# Side-chain changes in a minibinder against a Lactonifactor GntR-family regulator

The site on this GntR-family regulatory protein from Lactonifactor mixes aliphatic and aromatic side chains with polar and charged ones, spread over helices and loops. A binder has to cover the nonpolar surface without leaving the neighbouring polar groups short of partners or water. All structures and outcomes here are computed, and none comes from a laboratory measurement.

Target sequence: MFYNEKNIKRVKSLITSTNTANAVMDYLKEQIINGGYKPGEKINIDELSKEIQISKIPIREALMQLQPIGLVDYTANVGMRVAAIDNDEAADILEVLSLLTGREYTLGRLKADGAMSVYQELMGYANICSNSHLKEVIQIYSNQLLLWREE

Starting binder, 66 residues: MKSLDELSEEEYNELMDAAISALEEEIEKAKKSGNEALAEIYEIQKKNFEMEKKFYFALRYFLKNQ

Co-folded model of the target and the binder:
Amino acid sequence: MFYNEKNIKRVKSLITSTNTANAVMDYLKEQIINGGYKPGEKINIDELSKEIQISKIPIREALMQLQPIGLVDYTANVGMRVAAIDNDEAADILEVLSLLTGREYTLGRLKADGAMSVYQELMGYANICSNSHLKEVIQIYSNQLLLWREE
Amino acid sequence: MKSLDELSEEEYNELMDAAISALEEEIEKAKKSGNEALAEIYEIQKKNFEMEKKFYFALRYFLKNQ
């Protein structure tokens, strides 16, 4: 083995808290989008760390990365929760998506067709979109619609 | 130890392959212990290393041919 001792130490240094956090973030994002968590569900970092057997630092970093894309909320004295959007927030998001796509998305349509149906239509638009920045913004807001709590 | 940008292409590729192999071992251990969440997280991490290795080589080739 070429540089065996150096390779072992170097390999350990490549697997950082940051690149572990990126992998955890992608995993949690998929779990949230696929309904593995309910909107507004509390996220206990200690319990999650024990369940998946990854230390708390990269888990906390992953959850903080999900906050700016609207999938996780941190509230002082309450902690980390999966985001939940109400009707007013959903209407605001749908207004943005209507402007970006040139199509009409309304709260009424969301209620009539359901969040998954609207989401799938929006993903169809994003998948054929040649502008990568537009595609990304549509995906971010569309993912948030899956966390809509109808009440 | 040399920084990553001081490594030869061969040294870099061997190091990245070692990291990928270490993750493959961790994936198998996680699956055998029934921890499918951990295995999936390591699979994602492995794919990230595979993409980084592929991108580094493609970029090196592109820059050499300009």

Each step alters the baseline, meaning the best design so far, and is compared with it.

## Step 1: L15T and I41L

With L15T and I41L in place, predicted binding is weaker than for the baseline. The binder's L15, in helix 1, rests against the target's R10 and L14, while I41, in helix 2, sits among the target's A23, V24, Y27 and I54. The variant cannot be placed on the target with confidence, and either change could be responsible.

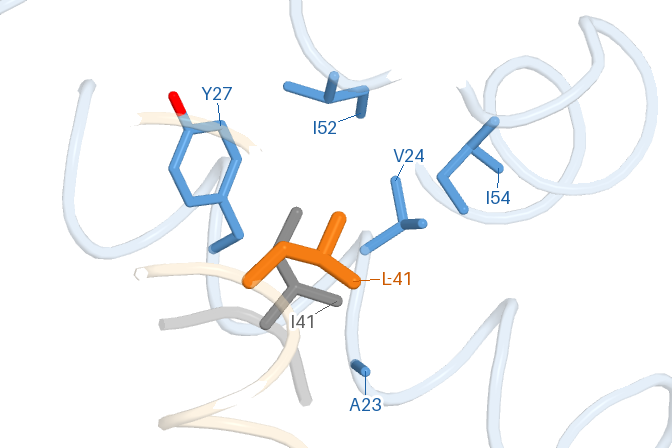
I41L beside the target's A23, V24, Y27 and I54, with the old side chain gray, the new one orange and target residues blue. Dashes in these pictures mark polar contacts in a single prediction; a bond that most other predictions lack is treated as absent in the text.

## Step 2: Q45N

Q45N is predicted to lower affinity. From helix 2, the binder's Q45 forms hydrogen bonds with the target's N19 and T20. Asparagine keeps the amide but is a carbon shorter, so it may not reach both. No reliable complex emerges to confirm this.

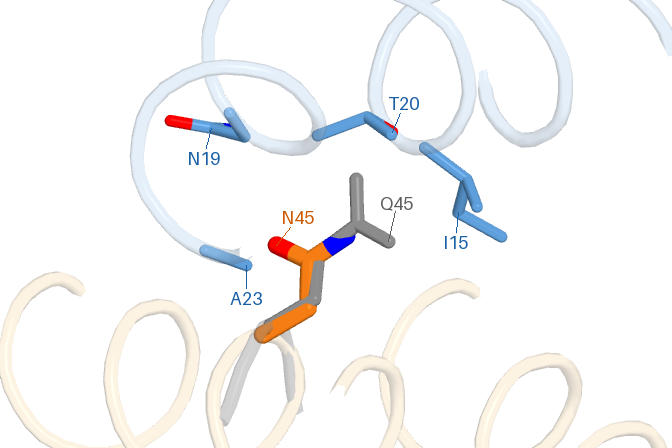
Q45N with the target's I15, N19, T20 and A23.

## Step 3: A22G and A37Q

The pair A22G and A37Q is likely a setback. The binder's A22, in helix 1, only grazes the target's V11, whereas A37, in helix 2, lies against the target's Y27 and I52. Glycine may loosen the helix, or glutamine may crowd a close fit, but the variant's position is too uncertain to tell.

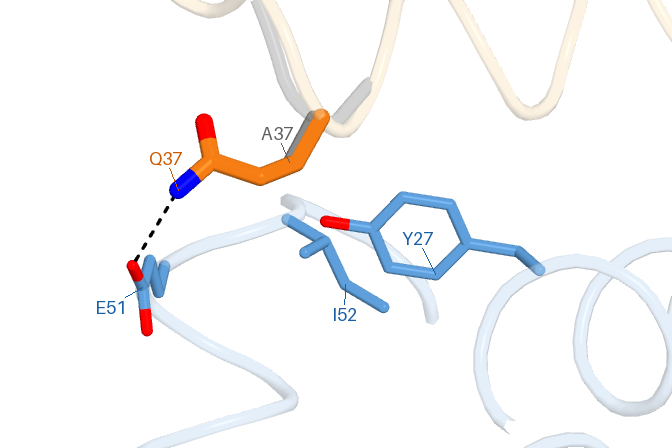
A37Q with the target's Y27, E51 and I52.

## Step 4: E40M and I44N

If the binder takes E40M and I44N, its complex is expected to form less readily. Both positions in helix 2 lean on the target's Y27, and I44 also covers the target's A23 and D26. The variant has no dependable binding geometry. Replacing a nonpolar contact with an amide is a plausible cause, though the changes are not separated.

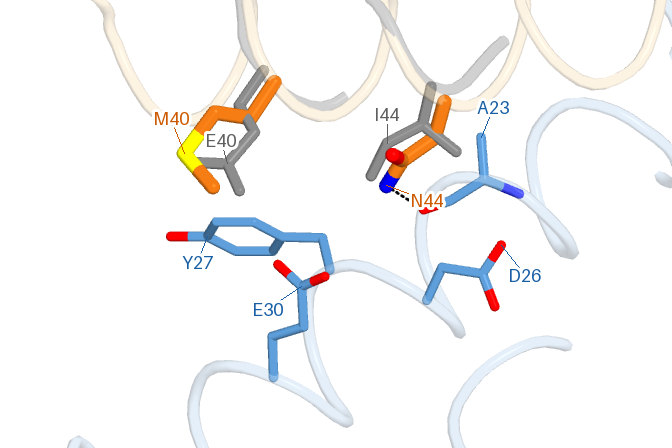
I44N and E40M with the target's A23, D26, Y27 and E30.

## Step 5: L15S

With L15S, the modelled binder holds the target less firmly. Serine is probably too small and polar to replace leucine against the target's L14 and the hydrocarbon stem of R10. The model again settles on no clear arrangement, as with every variant so far, which suggests that the starting interface has little margin.

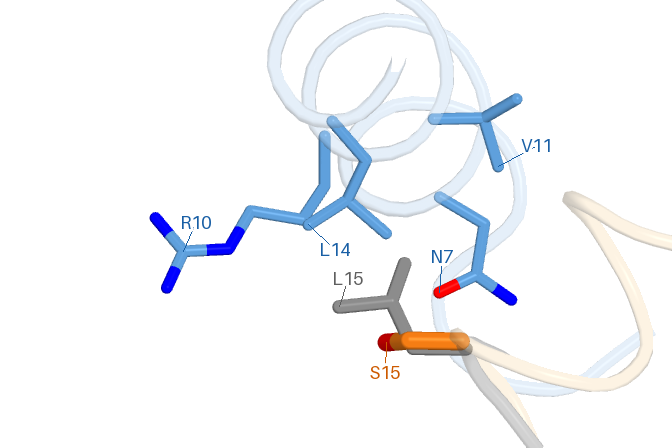
L15S, laid onto the earlier design's pose, with the target's N7, R10, V11 and L14.

## Step 6: A22L

The A22L variant is predicted to be a far stronger binder than the baseline. Where alanine only brushes the target's V11, leucine reaches the target's K12 and I15, and the binder's A18 now settles against V11. The larger side chain appears to fill unused space between helix 1 and the target with nonpolar surface. A22L enters the baseline.

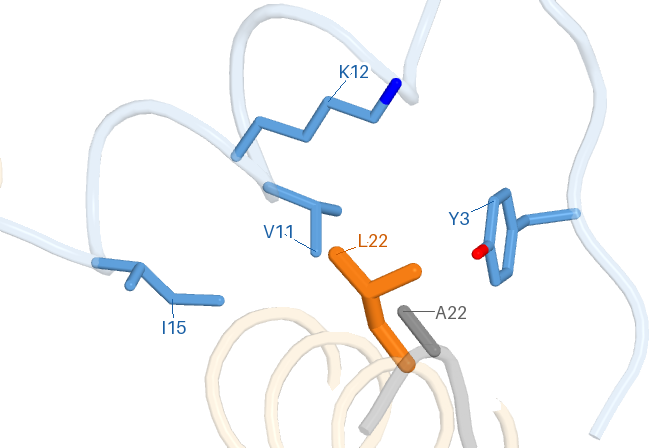
A22L with the target's Y3, V11, K12 and I15.

## Step 7: A18T and E25D

With A18T and E25D in place, computed binding is much weaker. In helix 1, T18 adds the target's Y3 to alanine's contact with V11, and neither E25 nor D25 touches the target steadily. The binder's A19 gains V11, but its L22 loses the target's K12 and its F49 loses N19. The branched threonine may displace the helix, although D25 could contribute. Both changes are dropped.

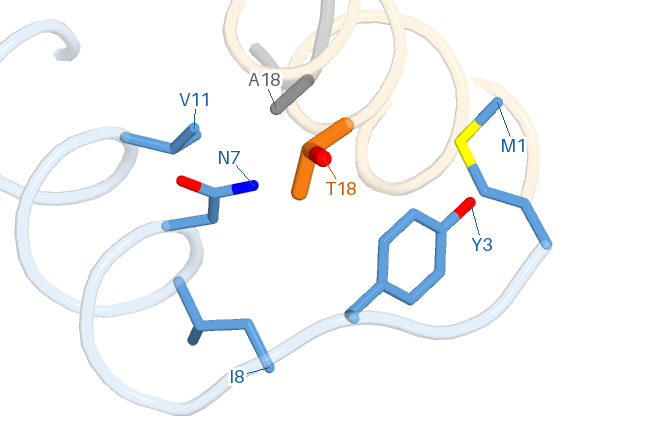
A18T with the target's M1, Y3, N7, I8 and V11.

## Step 8: N48L

N48L is predicted to lower affinity sharply. The binder's N48, in helix 2, makes only glancing contact with the target's D26, and the leucine variant yields no trustworthy complex. A nonpolar group may be unwelcome beside a carboxylate that needs water, but so faint an original contact hardly explains so large a loss.

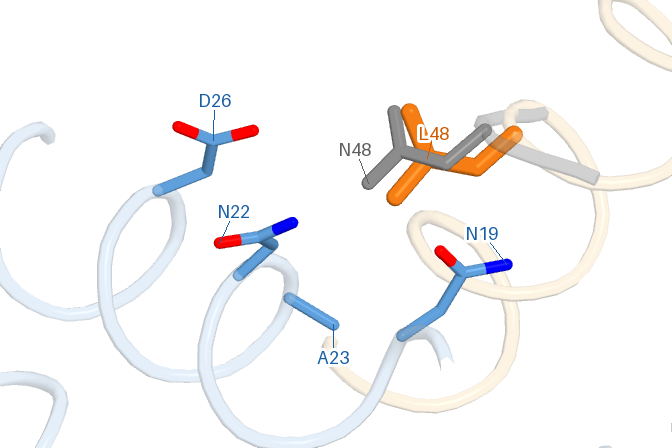
N48L with the target's N19, N22, A23 and D26.

## Step 9: E40P

E40P is likely a major setback. The binder's E40 lies against the target's Y27, and with proline there the complex is no longer well defined. Proline lacks the backbone NH that a helix needs for hydrogen bonding, so it probably distorts helix 2 right beside the binder's I41.

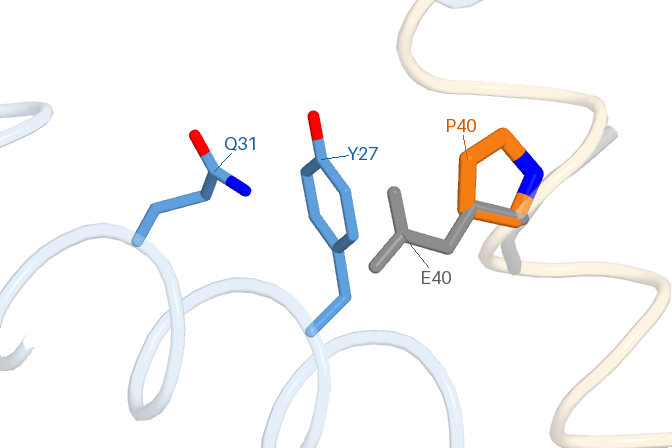
E40P with the target's Y27 and Q31.

## Step 10: A18G

If the binder takes A18G, its complex is expected to form more readily. Alanine presses on the target's V11, whereas glycine only skims the target's F2, Y3 and V11. The binder's E25 gains a hydrogen bond to Y3, while its L15 loses the target's V11 and L14. Removing the methyl group may make room for the target's N-terminal loop to lie along helix 1. A18G joins A22L in the baseline.

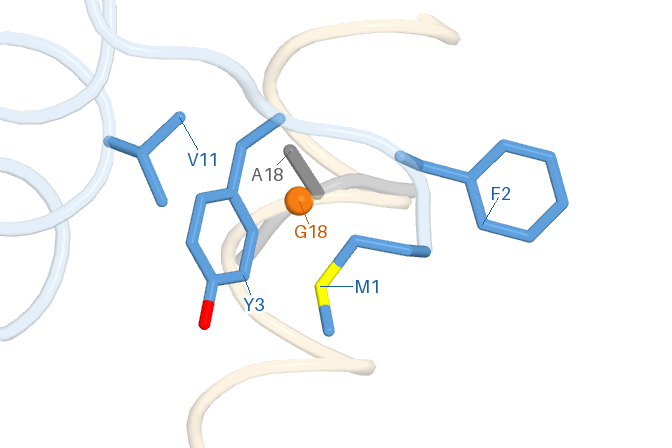
A18G with the target's M1, F2, Y3 and V11.

## Step 11: Q45N

With Q45N, now on the baseline carrying A22L and A18G, the modelled binder holds the target less firmly. N45 keeps the hydrogen bond to the target's N19 and the contact with A23 but loses the bond to T20. A new contact between the binder's S21 and the target's F2 does not compensate. This supports the inference that glutamine's reach matters, and Q45 stays.

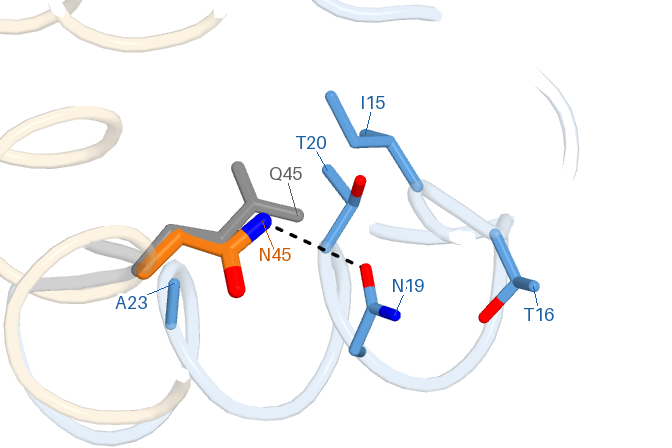
Q45N with the target's I15, T16, N19, T20 and A23.

## Step 12: F57L

The F57L variant is predicted to be neither appreciably stronger nor weaker than the baseline. Neither side chain at this helix 2 position has a lasting contact with the target, which fits the result. The binder's S21 again picks up the target's F2, without evident benefit, and F57 is retained.

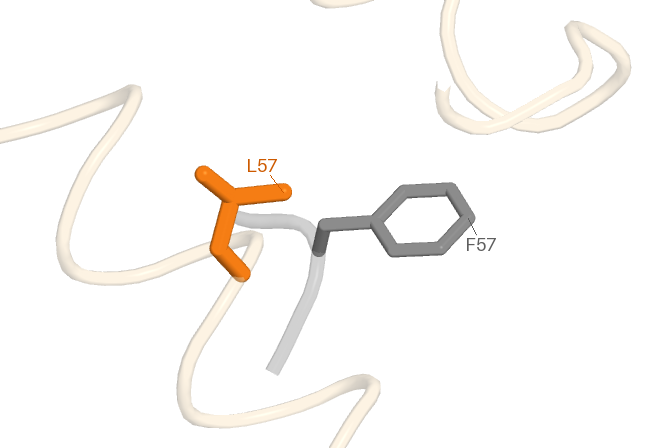
F57L, with no target residue close enough to be drawn.

## Step 13: N48D

With N48D in place, predicted binding is about the same. Asparagine lightly touches the target's A23 and D26, and aspartate brings a like charge close to D26. Water may screen the repulsion. Taken with N48L, this suggests that a small polar side chain matters more here than a neutral one. The baseline keeps N48.

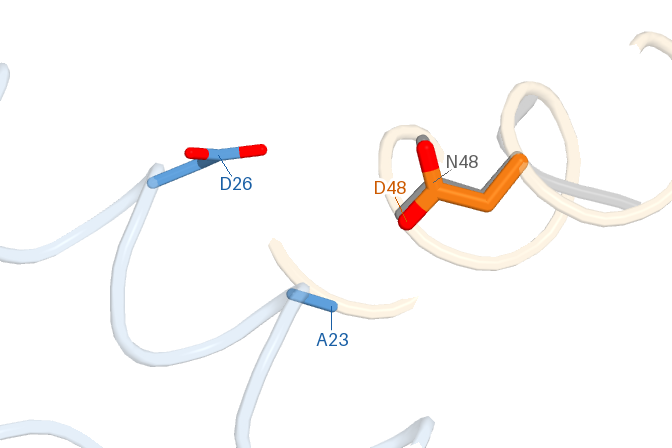
N48D with the target's A23 and D26.

## Step 14: I41L and I44N

Together, I41L and I44N are predicted to lower affinity greatly. The binder's two isoleucines cover the target's A23, V24, D26, Y27 and I54, and the variant cannot be positioned reliably. Leucine alters the branching and asparagine adds polarity, either of which could spoil this largely nonpolar fit. Neither change is tested alone.

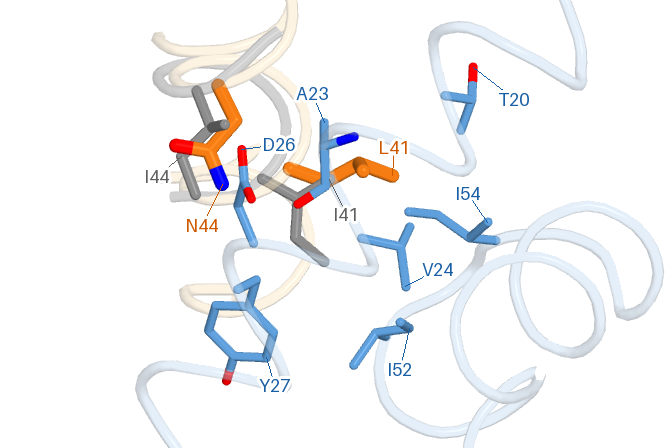
I41L and I44N, laid onto the earlier design's pose, with the target's A23, V24, D26, Y27 and I54.

## Step 15: D17N

D17N is likely a wash. The binder's D17, in helix 1, rests on the target's F2. Asparagine makes no steady contact, but the binder's S21 meets F2 instead. Neither that contact nor the charge at position 17 seems essential, and the change is not kept.

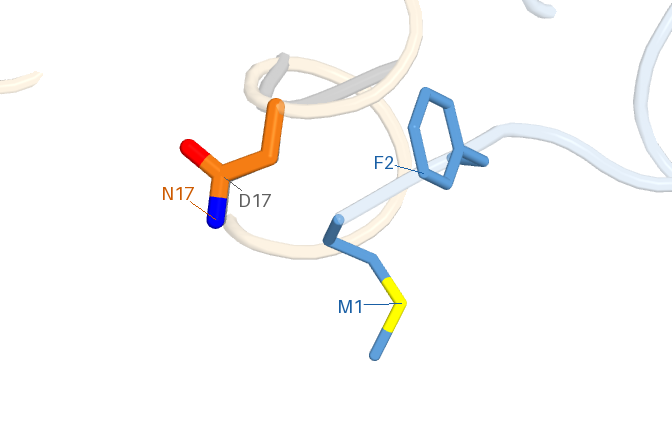
D17N with the target's M1 and F2.

## Step 16: E40V

If the binder takes E40V, its complex is expected to form about as readily. Valine lies against the target's Y27 just as glutamate does, so the contact probably relies on side-chain carbons more than on charge. This tolerance also points to the backbone as the problem in E40P. The baseline is unchanged.

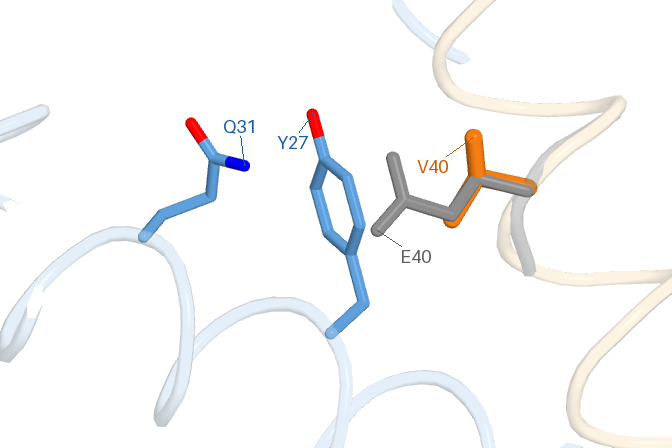
E40V with the target's Y27 and Q31.

## Step 17: L38E and I44T

With L38E and I44T, the modelled binder holds the target far less firmly. In helix 2, L38 covers the target's I54, and I44 covers the target's A23, D26 and Y27. No convincing complex remains. Both changes put polar groups where nonpolar ones make contact, a likely cost that cannot be assigned to either alone.

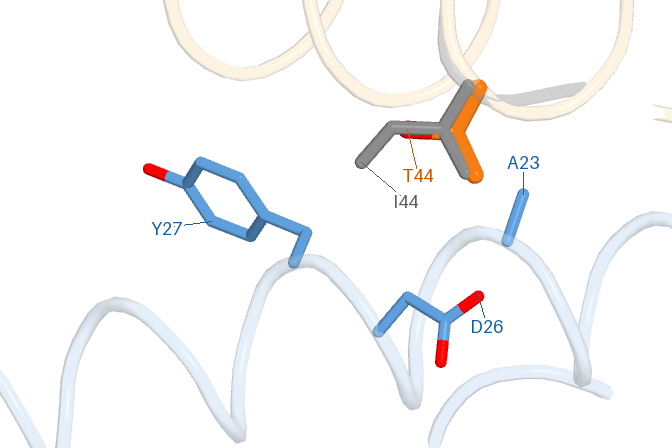
I44T, laid onto the earlier design's pose, with the target's A23, D26 and Y27.

## Step 18: L15F

The L15F variant is predicted to be a much weaker binder. In this baseline the binder's L15 rests on the target's R10, and with phenylalanine the placement becomes uncertain. The rigid ring may not fit. Since serine also fares poorly, the position appears to call for leucine's intermediate size and aliphatic shape.

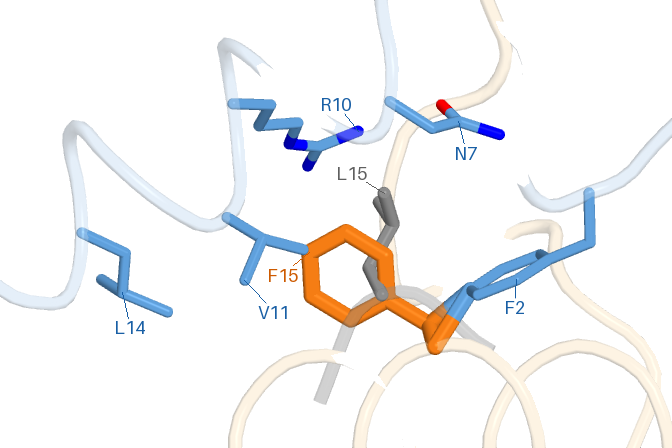
L15F with the target's F2, N7, R10, V11 and L14.

## Step 19: M1E and K54A

With M1E and K54A in place, predicted binding is stronger. In the binder's N-terminal loop, E1 keeps methionine's contact with the target's R10 and adds a salt bridge to it. Position 54 of the binder, in helix 2, has no steady target contact before or after. The binder's S21 also gains the target's F2, and its N35 gains I52. The salt bridge is the most direct explanation, but no variant isolates it. Both changes are kept.

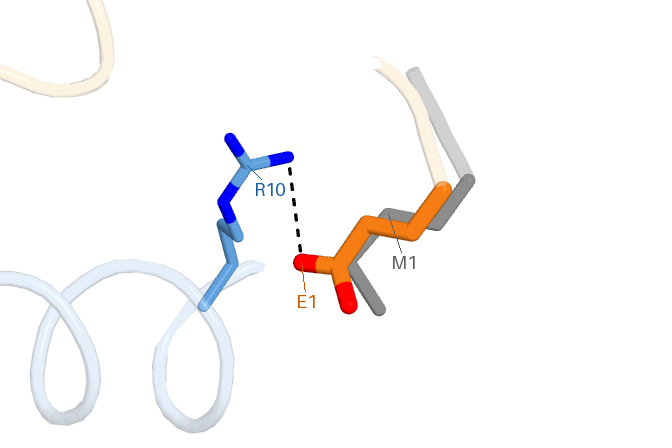
M1E with the target's R10.

## The resulting design

The best design carries M1E, A18G, A22L and K54A. It is predicted to bind far better than the starting binder, and its interface is modelled with confidence.

Final binder: EKSLDELSEEEYNELMDGAISLLEEEIEKAKKSGNEALAEIYEIQKKNFEMEKAFYFALRYFLKNQ

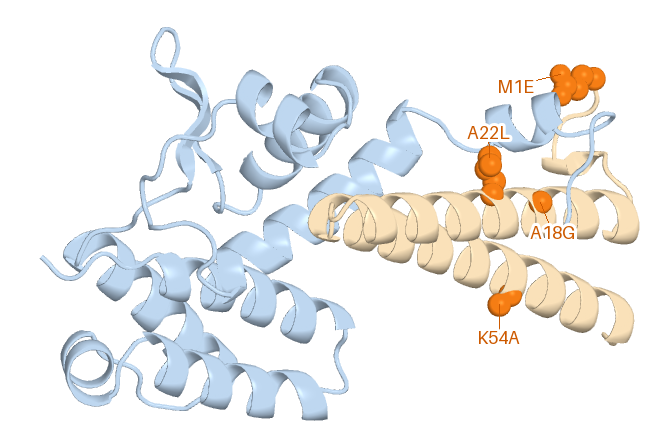
The whole final complex, with the target pale blue, the binder pale orange and the side chains that differ from the start as orange spheres.

## What this target wants from a binder

Along helix 1, the predictions favor leucine at binder position 22, against the target's Y3, K12 and I15, and glycine at 18, where the target's N-terminal loop passes close. The binder's S21 and E25 form hydrogen bonds with that loop. Leucine is preferred at 15 beside the target's R10, and an acidic residue at position 1 can pair with the same arginine, though its benefit is seen only alongside K54A.

Along helix 2, the favored designs keep A37, L38, I41 and I44 as a nonpolar face over the target's A23, V24, Y27, I52 and I54, with the caveat that these positions are varied only in paired changes. The binder's F49 covers the target's L14, I15 and N19. Position 45 favors glutamine, long enough to reach both N19 and T20 on the target, and position 48 a small polar residue. The binder tolerates D17N, E40V and F57L with little predicted effect.

The predictions argue against proline at binder position 40, leucine at 48, asparagine at 45, and serine or phenylalanine at 15. Less directly, they also disfavor extra bulk at 18 and polar replacements on the nonpolar face of helix 2.